# Fitting a minibinder to limonene-1,2-epoxide hydrolase

A phenylalanine on a strand of Rhodococcus limonene-1,2-epoxide hydrolase marks the site studied here, amid nearby helices and loops. The binder is an 89-residue design with two helices. All structures and effects on binding are computed estimates, untested by experiment.

Target sequence: MGDPMTGIETTPTTPDTAITTVREFLEALAESRPRDTRPLMDPDISWHNTSLPTLRGARRVSTILAGLEKPSIGFDVVVHHIAAESAEVVLTERTDVLRFGRIEVVFPVCGTFELRDGFILAWRDHFDVLGFLGAAALGLVRAVFRRP

Starting binder: DDDDDDDVLELMLFMFQYFAIAFGTAFIIVLFLASKEFEDGKDPEDRKRPFENLEEVMAEFAKFMAELLEFFKDDKKDDKDDKDKDKKK

A model of the two together, with the target as the first chain:
């Protein structure tokens, strides 16, 4: 029993397949299908957001992402640029939208995905923390003054 | 596993801090904007709408945090961790 090669791994791992895996990962989240991300994760995946502690393990990461199954919680993303440095490293420039009920938080993110054997091993998002807090405050203000 | 519990607690504490700062800042902005609508002499119902919306948003946030806390408490009720599989990672 070698590395966990699922039925998805029928082709060699290349920069193009790494990009496709990352796109599939982000699309599953944006379509409220977090369960479809688990097969794309290495069991030892780490998830880091700027200034937050690193969350480790596919089980714990999937548990947090399962929140997207709730109707009041949402994620959306516009990928402006995506490029693979190699089959193991994908770089993205995105605008993310986080939804909590009526609140929408819109902020720019640069994220790095590291892959091992075609599975996401590391997910590191970098963003301006003050910018994020400002976007969160603006999202709340808009929610308060918007009609229901 | 103790390490898992510590990481989750730290994440929840940081998330709480970030939400508190963001809500505090937004609350001040809402009070300022709502006070301008009050000075404009608008209908009593129009003047109350932002405060009612704010109350709803705060209630939604409180529910989210409570659900998150209960979710991690239930996670501890799972069957024991499979210790023999992760010792050499």
């Amino acid at each position: 029993m070698g590395d966990p090669m699922t039925g998805i791994e029928t082709t060699p791992t290349t920069p193009d397949t790494a990009i496709t895996t990352v796109r599939e990962f982000l699309e599953a989240l944006a379509e409220s299908r977090p369960r479809d991300t688990r097969p794309l994760m290495d069991p030892d995946i780490s998830w880091h957001n700027t200034s937050l502690p690193t969350l480790r393990g596919a089980r714990r990461v999937s548990t947090i992402l399962a929140g997207l199954e709730k109707p009041s919680i949402g994620f959306d993303v516009v990928v402006h640029h995506i490029a693979a440095e190699s089959a193991e490293v994908v770089l993205t420039e995105r605008t993310d939208v986080l939804r909590f009920g009526r609140i929408e938080v819109v902020f720019p993110v640069c994220g790095t995905f590291e892959l091992r054997d075609g599975f996401i091993l590391a997910w590191r998002d970098h963003f301006d923390v003050l910018g994020f807090l400002g976007a969160a405050a603006l999202g709340l203000v808009r929610a308060v003054f918007r009609r229901p | 596993d103790d390490d898992d519990d510590d990481d989750v607690l730290e994440l929840m504490l940081f998330m709480f801090q970030y939400f508190a700062i963001a809500f505090g800042t937004a609350f001040i902005i809402v009070l300022f904007l709502a006070s301008k609508e009050f000075e404009d002499g608008k209908d009593p119902e129009d003047r109350k709408r932002p405060f009612e919306n704010l109350e709803e948003v705060m209630a939604e946030f409180a529910k989210f945090m409570a659900e998150l806390l209960e979710f991690f408490k239930d996670d501890k009720k799972d069957d024991k961790d499979d210790k023999d599989k992760d010792k050499k990672k």

Each round changes the parent, the best design so far. Changed residues always belong to the binder, and the residues they touch belong to the target.

## Round 1

Problem: Glu10 lies in helix 1 and Asn53 in helix 2, and the starting binder has no reliable placement on the target. True or false: E10Y + N53G strengthens predicted binding.

Solution: False; predicted binding gets weaker, and the parent stays. The variant cannot be placed reliably either, so contacts offer no explanation.

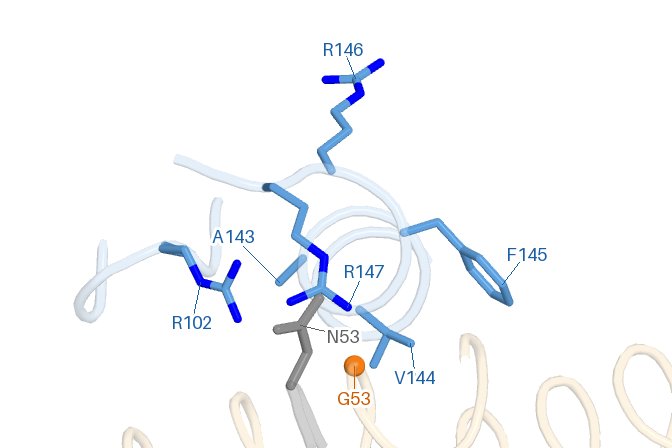
N53G near target Ala143, Val144 and Phe145, with the old side chain gray, the new one orange and target residues blue. Each close-up shows one of several predicted models, with close polar atoms joined by dashes; some don't hold up in repeat predictions, and the text doesn't count them.

## Round 2

Problem: Phe14 in helix 1, and Phe64 and Lys88 in helix 2, have no known contacts in the unplaced parent. Gain, loss or no change from F14Q + F64L + K88A?

Solution: A predicted gain, making this the new parent. The binder now takes a definite position, with Gln14 against target Leu52 and Leu64 against target Ser72, Ile73 and Phe100. Ala88 makes no lasting contact. Shedding bulky rings may let the helices settle, though no change is tested alone.

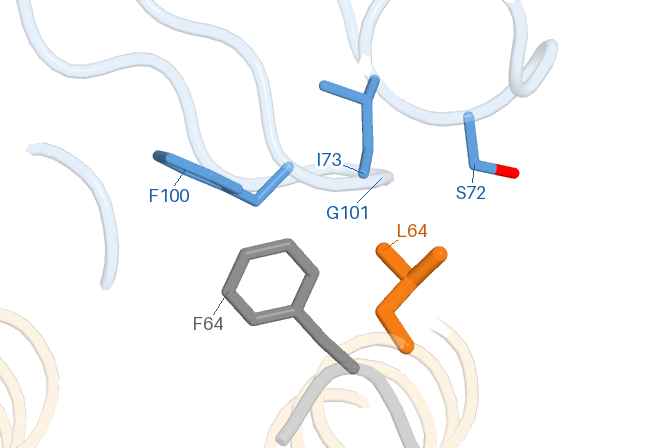
F64L beside target Ser72, Ile73 and Phe100.

## Round 3

Problem: In helix 2, Val57 touches target Ile103, Leu140 and Ala143, while Leu68 touches Lys70 and Ile73. Judge V57D + L68E: does predicted binding drop?

Solution: Yes, sharply, and the parent stays. The placement becomes uncertain, probably because carboxylates are costly to bury against these largely nonpolar partners.

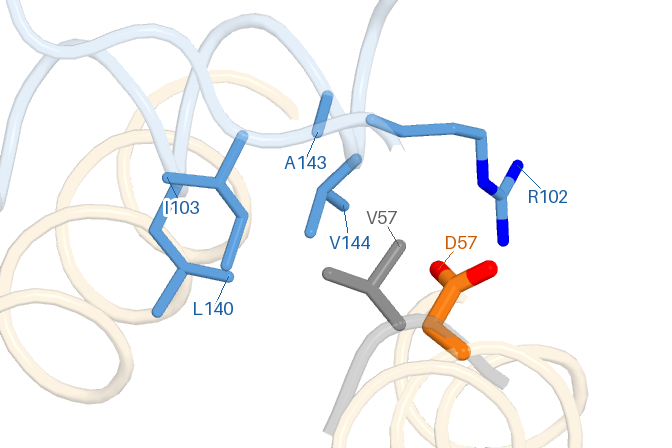
V57D near target Ile103, Leu140 and Ala143, with the variant laid onto the parent's pose.

## Round 4

Problem: Ala26 in helix 1 meets target Ala137 and Leu140. In helix 2, Phe61 meets target Phe100 and Ile103, and Phe72 meets Thr63 and Ile64. Would you keep A26R + F61Y + F72M or drop it?

Solution: Drop it; predicted binding suffers badly, and no dependable complex emerges. A long, charged arginine may not fit alanine's space, and tyrosine brings a hydroxyl to a greasy patch.

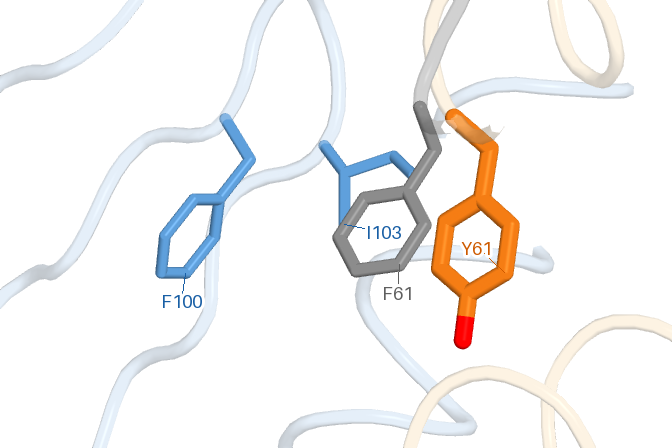
F61Y beside target Phe100 and Ile103.

## Round 5

Problem: In helix 1, Asp7 grazes target Thr54 and Leu55, and Phe23 rests on Ile103 and Leu140. Binder Leu68 touches target Lys70 and Ile73. Is binding lost with D7S + F23K + L68I?

Solution: Yes, predicted binding declines, so the parent stays. The binder's position is unresolved. Lysine's charge among hydrophobic partners is a plausible cause.

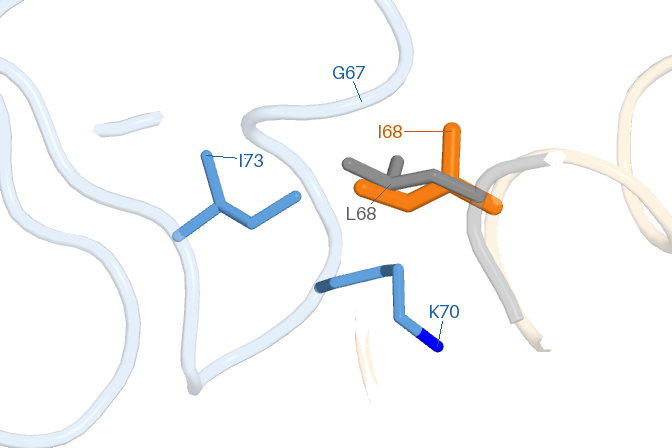
L68I near target Lys70 and Ile73.

## Round 6

Problem: Phe23 touches target Ile103 and Leu140, Ile29 in helix 1 touches Val141, and Leu64 touches Ser72, Ile73 and Phe100. True or false: F23L + I29V + L64E strengthens predicted binding.

Solution: False; predicted binding weakens, the placement is doubtful, and the parent stays. Smaller side chains at 23 and 29 may leave gaps, while Glu64 would put a charge beside target Phe100.

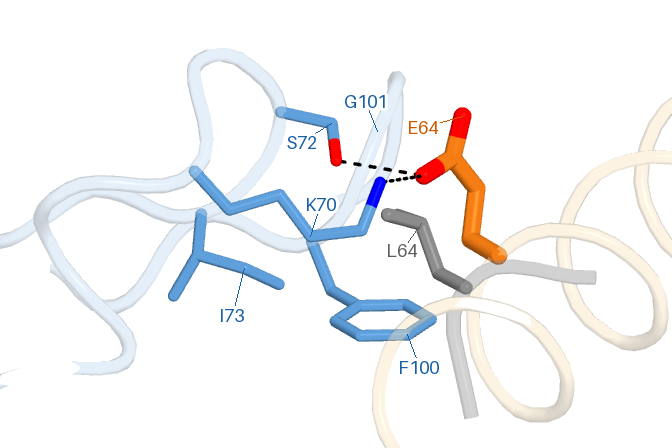
L64E near target Ser72, Ile73 and Phe100.

## Round 7

Problem: Leu11 in helix 1 lies against target Leu52, Pro53 and Ile64. Asp79 in helix 2 forms a salt bridge with target Arg59. Gain, loss or no change from L11A + D79N?

Solution: Essentially no predicted change, so the parent stays. Ala11 only brushes target Leu52, Pro53 and Leu55, and Asn79 loses the bridge, while binder Tyr18 gains contact with target Ser51. Neither original side chain seems essential here.

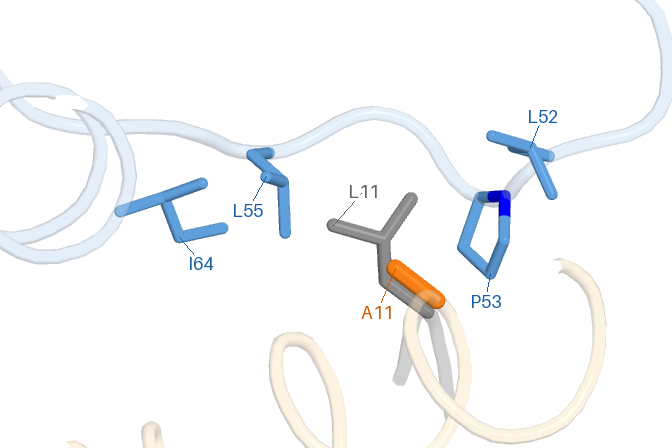
L11A beside target Leu52, Pro53, Leu55 and Ile64.

## Round 8

Problem: In helix 2, Asp75 hydrogen-bonds to target Thr63, and Asp79 pairs with Arg59. Judge D75Q + D79E: does predicted binding drop?

Solution: No, it holds about steady, and the parent stays. Gln75 gives up the hydrogen bond and skims target Thr63 and Ala66. Glu79 keeps the salt bridge and also leans on Arg59. This polar edge appears tolerant.

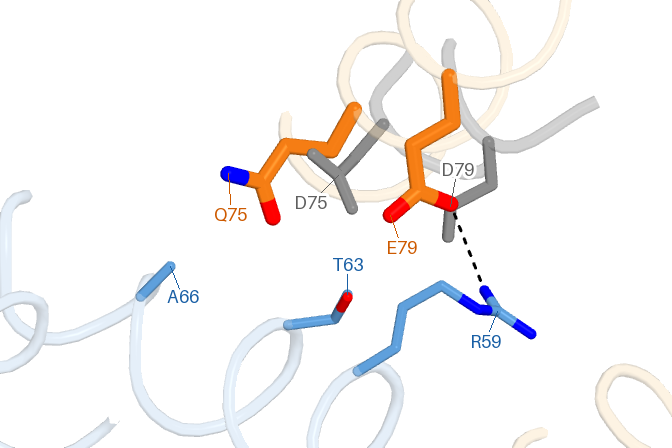
D75Q + D79E near target Arg59, Thr63 and Ala66, with the parent laid onto the new pose.

## Round 9

Problem: Ala22 in helix 1 meets target Ala136 and Ala137, and Ala26 meets Ala137 and Leu140. In helix 2, Leu64 meets target Ser72, Ile73 and Phe100, and Phe71 meets Ala66. Would you keep A22I + A26S + L64Q + F71N or drop it?

Solution: Drop it; predicted binding falls steeply, with no trustworthy placement. Isoleucine may crowd the closely approaching helices, and the other changes make nonpolar contacts polar.

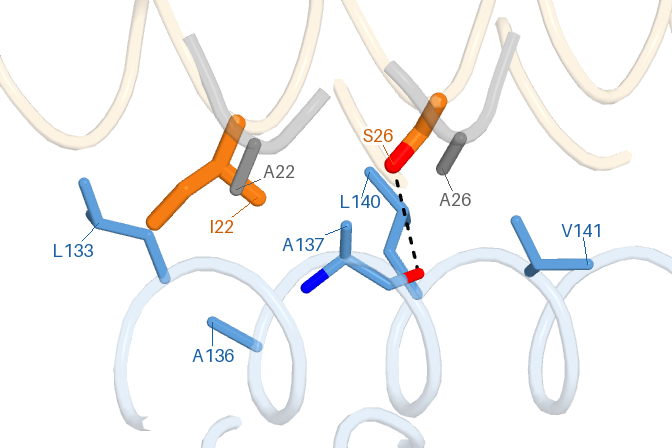
A22I + A26S near target Ala136, Ala137 and Leu140.

## Round 10

Problem: Leu11 touches target Leu52, Pro53 and Ile64, Val57 touches Ile103, Leu140 and Ala143, and Phe71 touches Ala66. Glu39 in helix 1 has no regular partner. Is binding lost with L11Y + E39D + V57A + F71L?

Solution: Yes, predicted binding declines, and the parent stays. The complex is poorly defined. Tyr11 may be too bulky, or Ala57 too small to fill valine's place.

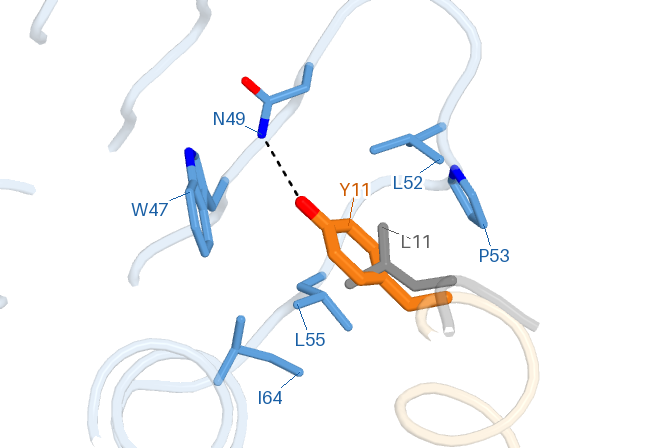
L11Y near target Leu52, Pro53 and Ile64.

## Round 11

Problem: In helix 1, Val8 touches target Arg60 and Gln14 touches Leu52. Pro50 in helix 2 touches target Phe145. True or false: V8L + Q14R + P50T strengthens predicted binding.

Solution: False; predicted binding is essentially unchanged, and the parent stays. Arg14 and Thr50 keep the old partners, and Arg14 and binder Tyr18 gain hydrogen bonds to target Ser51. Leu8 loses its contact, and binder Leu11 leaves target Ile64. Gains and losses may cancel.

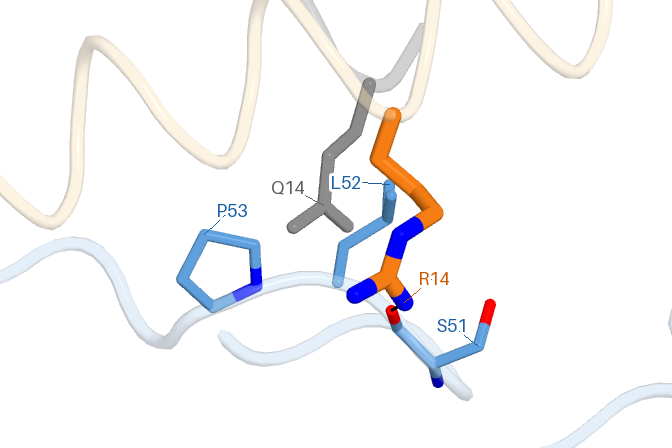
Q14R beside target Ser51, Leu52 and Pro53.

## Round 12

Problem: Glu10 rests on target Pro53, and Glu67 in helix 2 just reaches Lys70. Gain, loss or no change from E10W + E67L?

Solution: A predicted loss, so the parent stays. The binder no longer settles convincingly. These positions may prefer polar side chains, though the contacts do not establish why.

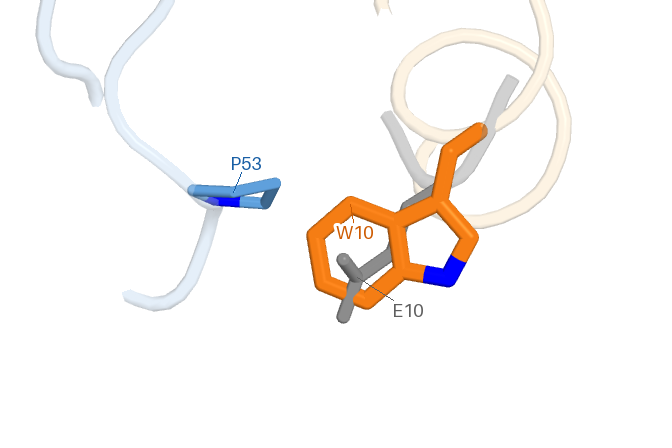
E10W beside target Pro53.

## Round 13

Problem: Phe23 touches target Ile103 and Leu140, and Phe72 touches Thr63 and Ile64. Asn53 lies against target Val144 and hydrogen-bonds to its backbone. Judge F23W + N53S + F72L: does predicted binding drop?

Solution: Yes, it drops, and the parent stays. The placement is again uncertain. Tryptophan may overfill position 23, and serine may be too short to make asparagine's hydrogen bond.

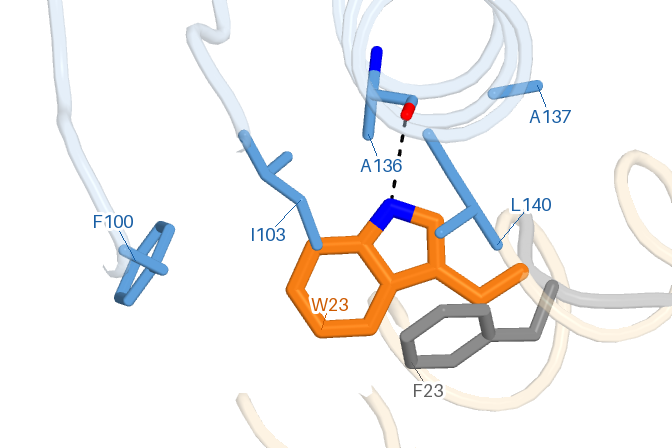
F23W near target Ile103, Ala136 and Leu140.

## Round 14

Problem: In helix 1, Tyr18 touches target Leu52 and Leu133, while Ala26 touches Ala137 and Leu140. Would you keep Y18W + A26G or drop it?

Solution: Keep it; predicted binding improves greatly, giving a new parent. Trp18 spreads across target Ser51, Leu52, Phe127, Val129, Phe132 and Leu133, while Gly26 lightly brushes Ala137, Leu140 and Val141. Binder Leu11, Met15 and Phe19 gain contacts with target Leu55, Phe132 and Ala136, respectively. The larger ring probably fills a hydrophobic hollow, and glycine may allow a closer approach, but their contributions cannot be separated.

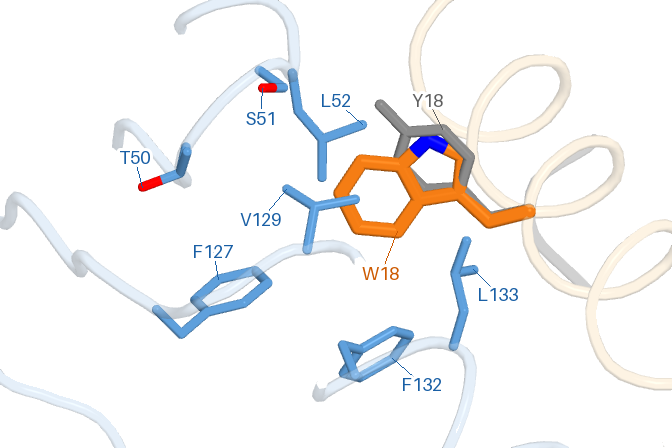
Y18W among target Leu52, Phe127, Val129, Phe132 and Leu133.

## Round 15

Problem: In the current parent, Asp7 and Glu67 form salt bridges with target Arg60 and Lys70, respectively. Val8 touches target Ile64, and Phe71 touches Ala66. Is binding lost with D7A + V8L + E67D + F71L?

Solution: No, predicted binding improves, and this becomes the parent. Ala7 skims target Pro53, Thr54 and Leu55, and Leu8 meets Leu55. Asp67 touches Lys70 without a bridge, and Leu71 keeps Ala66. Binder Asp5 now pairs with target Arg60, while binder Asp4 trades its own bridge there for a backbone hydrogen bond. The start of helix 1 may sit better. V8L and F71L also appear in earlier variants that bring no gain, so context may matter.

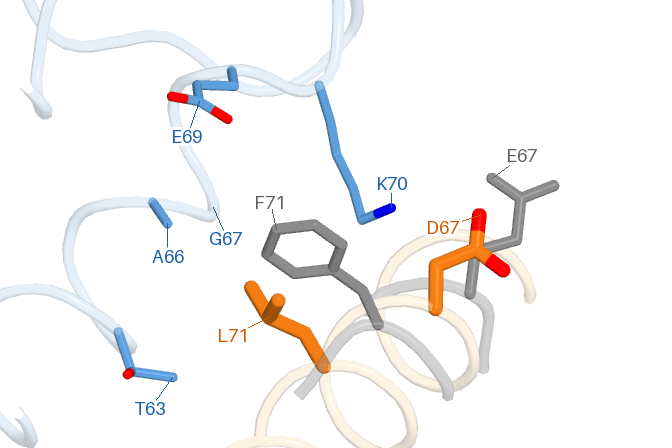
F71L + E67D near target Ala66 and Lys70.

## Round 16

Problem: In helix 2, Glu60 forms a salt bridge with target Arg102, and Leu68 touches Ile73. True or false: E60D + L68M strengthens predicted binding.

Solution: False; predicted binding gets weaker, and the parent stays. Asp60 touches target Gly101 and hydrogen-bonds to the Arg102 backbone, perhaps too short to keep the bridge. Met68 has no steady partner. Binder Leu54 and Met58 leave target Leu140, and binder Arg49 nears the like-charged target Arg147, which may add to the cost.

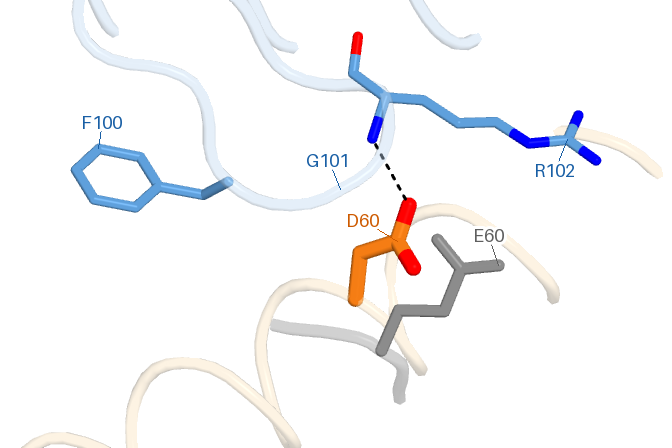
E60D beside target Gly101 and Arg102.

## Round 17

Problem: Leu11 touches target Pro53 and Leu55. Ala20 in helix 1 and Phe51 in helix 2 make no lasting target contact. Gain, loss or no change from L11M + A20I + F51T?

Solution: A predicted loss, so the parent stays. Met11 keeps both partners and adds target Leu52, while Ile20 and Thr51 remain clear of the target. Contacts do not explain the loss; the binder's own packing may be disturbed.

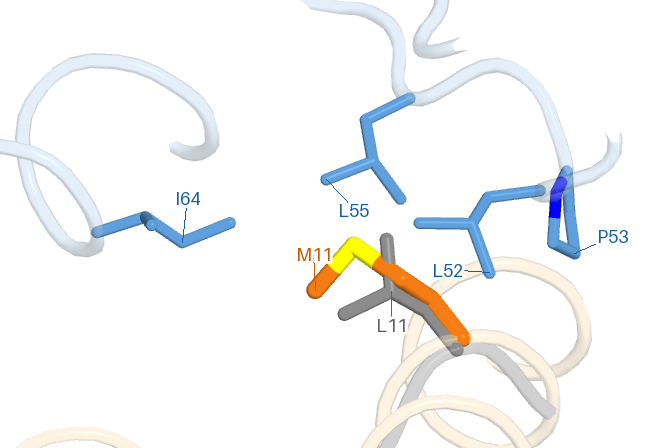
L11M beside target Leu52, Pro53 and Leu55.

## Round 18

Problem: In helix 1, Phe19 touches target Phe100 and Phe132, Ala22 touches Leu133 and Ala136, and Phe23 touches Ile103, Ala136 and Leu140. Judge F19L + A22W + F23W: does predicted binding drop?

Solution: Yes, steeply, and the parent stays. Leu19 loses both aromatic partners. Trp22 meets target Leu130 and Leu133, and Trp23 keeps Ile103 and Leu140, but neither holds Ala136. Binder Thr25 also leaves target Ala137. The added bulk probably wedges the helices apart.

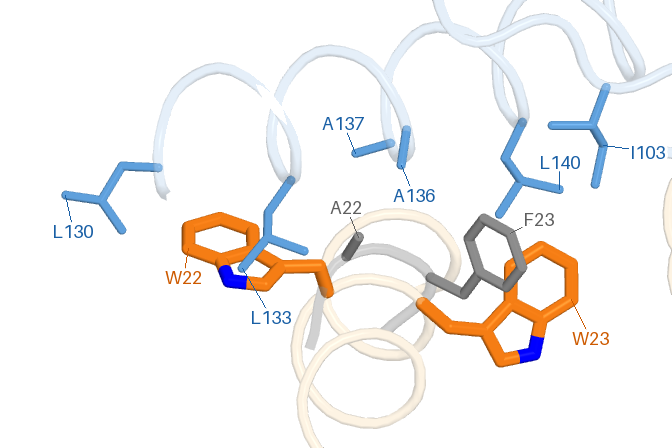
A22W + F23W near target Ile103, Leu133, Ala136 and Leu140.

## What this target wants

The best design comes from round 15 and carries D7A + V8L + F14Q + Y18W + A26G + F64L + E67D + F71L + K88A. It has a confidently modeled interface and is predicted to bind far better than the start.

Final binder: DDDDDDALLELMLQMFQWFAIAFGTGFIIVLFLASKEFEDGKDPEDRKRPFENLEEVMAEFAKLMADLLELFKDDKKDDKDDKDKDKAK

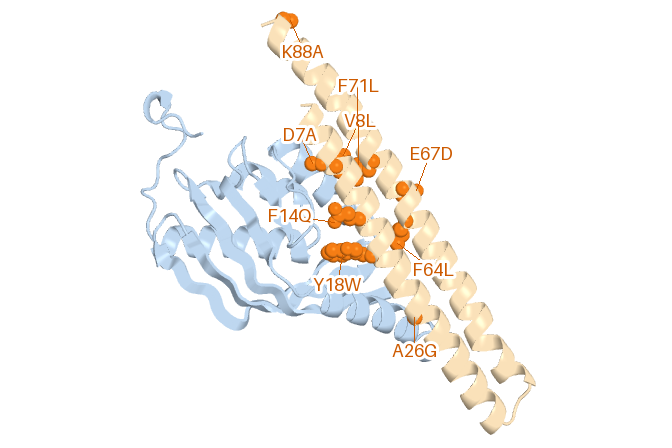
The final complex, with the target pale blue, the binder pale orange and side chains that differ from the start as orange spheres.

The predictions favor a hydrophobic core, although grouped changes leave individual roles inferred. On helix 1, they favor tryptophan at 18 against target Leu52, Phe127, Val129, Phe132 and Leu133, and phenylalanines at 19 and 23 toward target Phe100, Ile103 and Leu140. Binder positions 22 and 26 do best small and nonpolar, facing the target helix around Ala136 and Ala137.

On helix 2, they favor Val57, Phe61, Leu64 and Leu68 over target Ile73, Phe100 and Ile103, with binder Phe72 against target Ile64. At the edges, binder Asn53 bonds to the target Val144 backbone, binder Glu60 reaches target Arg102, and other acidic side chains meet target Arg59 and Arg60. Binder positions 75 and 79 appear forgiving.

The predictions disfavor charged or polar replacements in the core, extra bulk at 22 and 26, and any tested substitute for binder Phe23.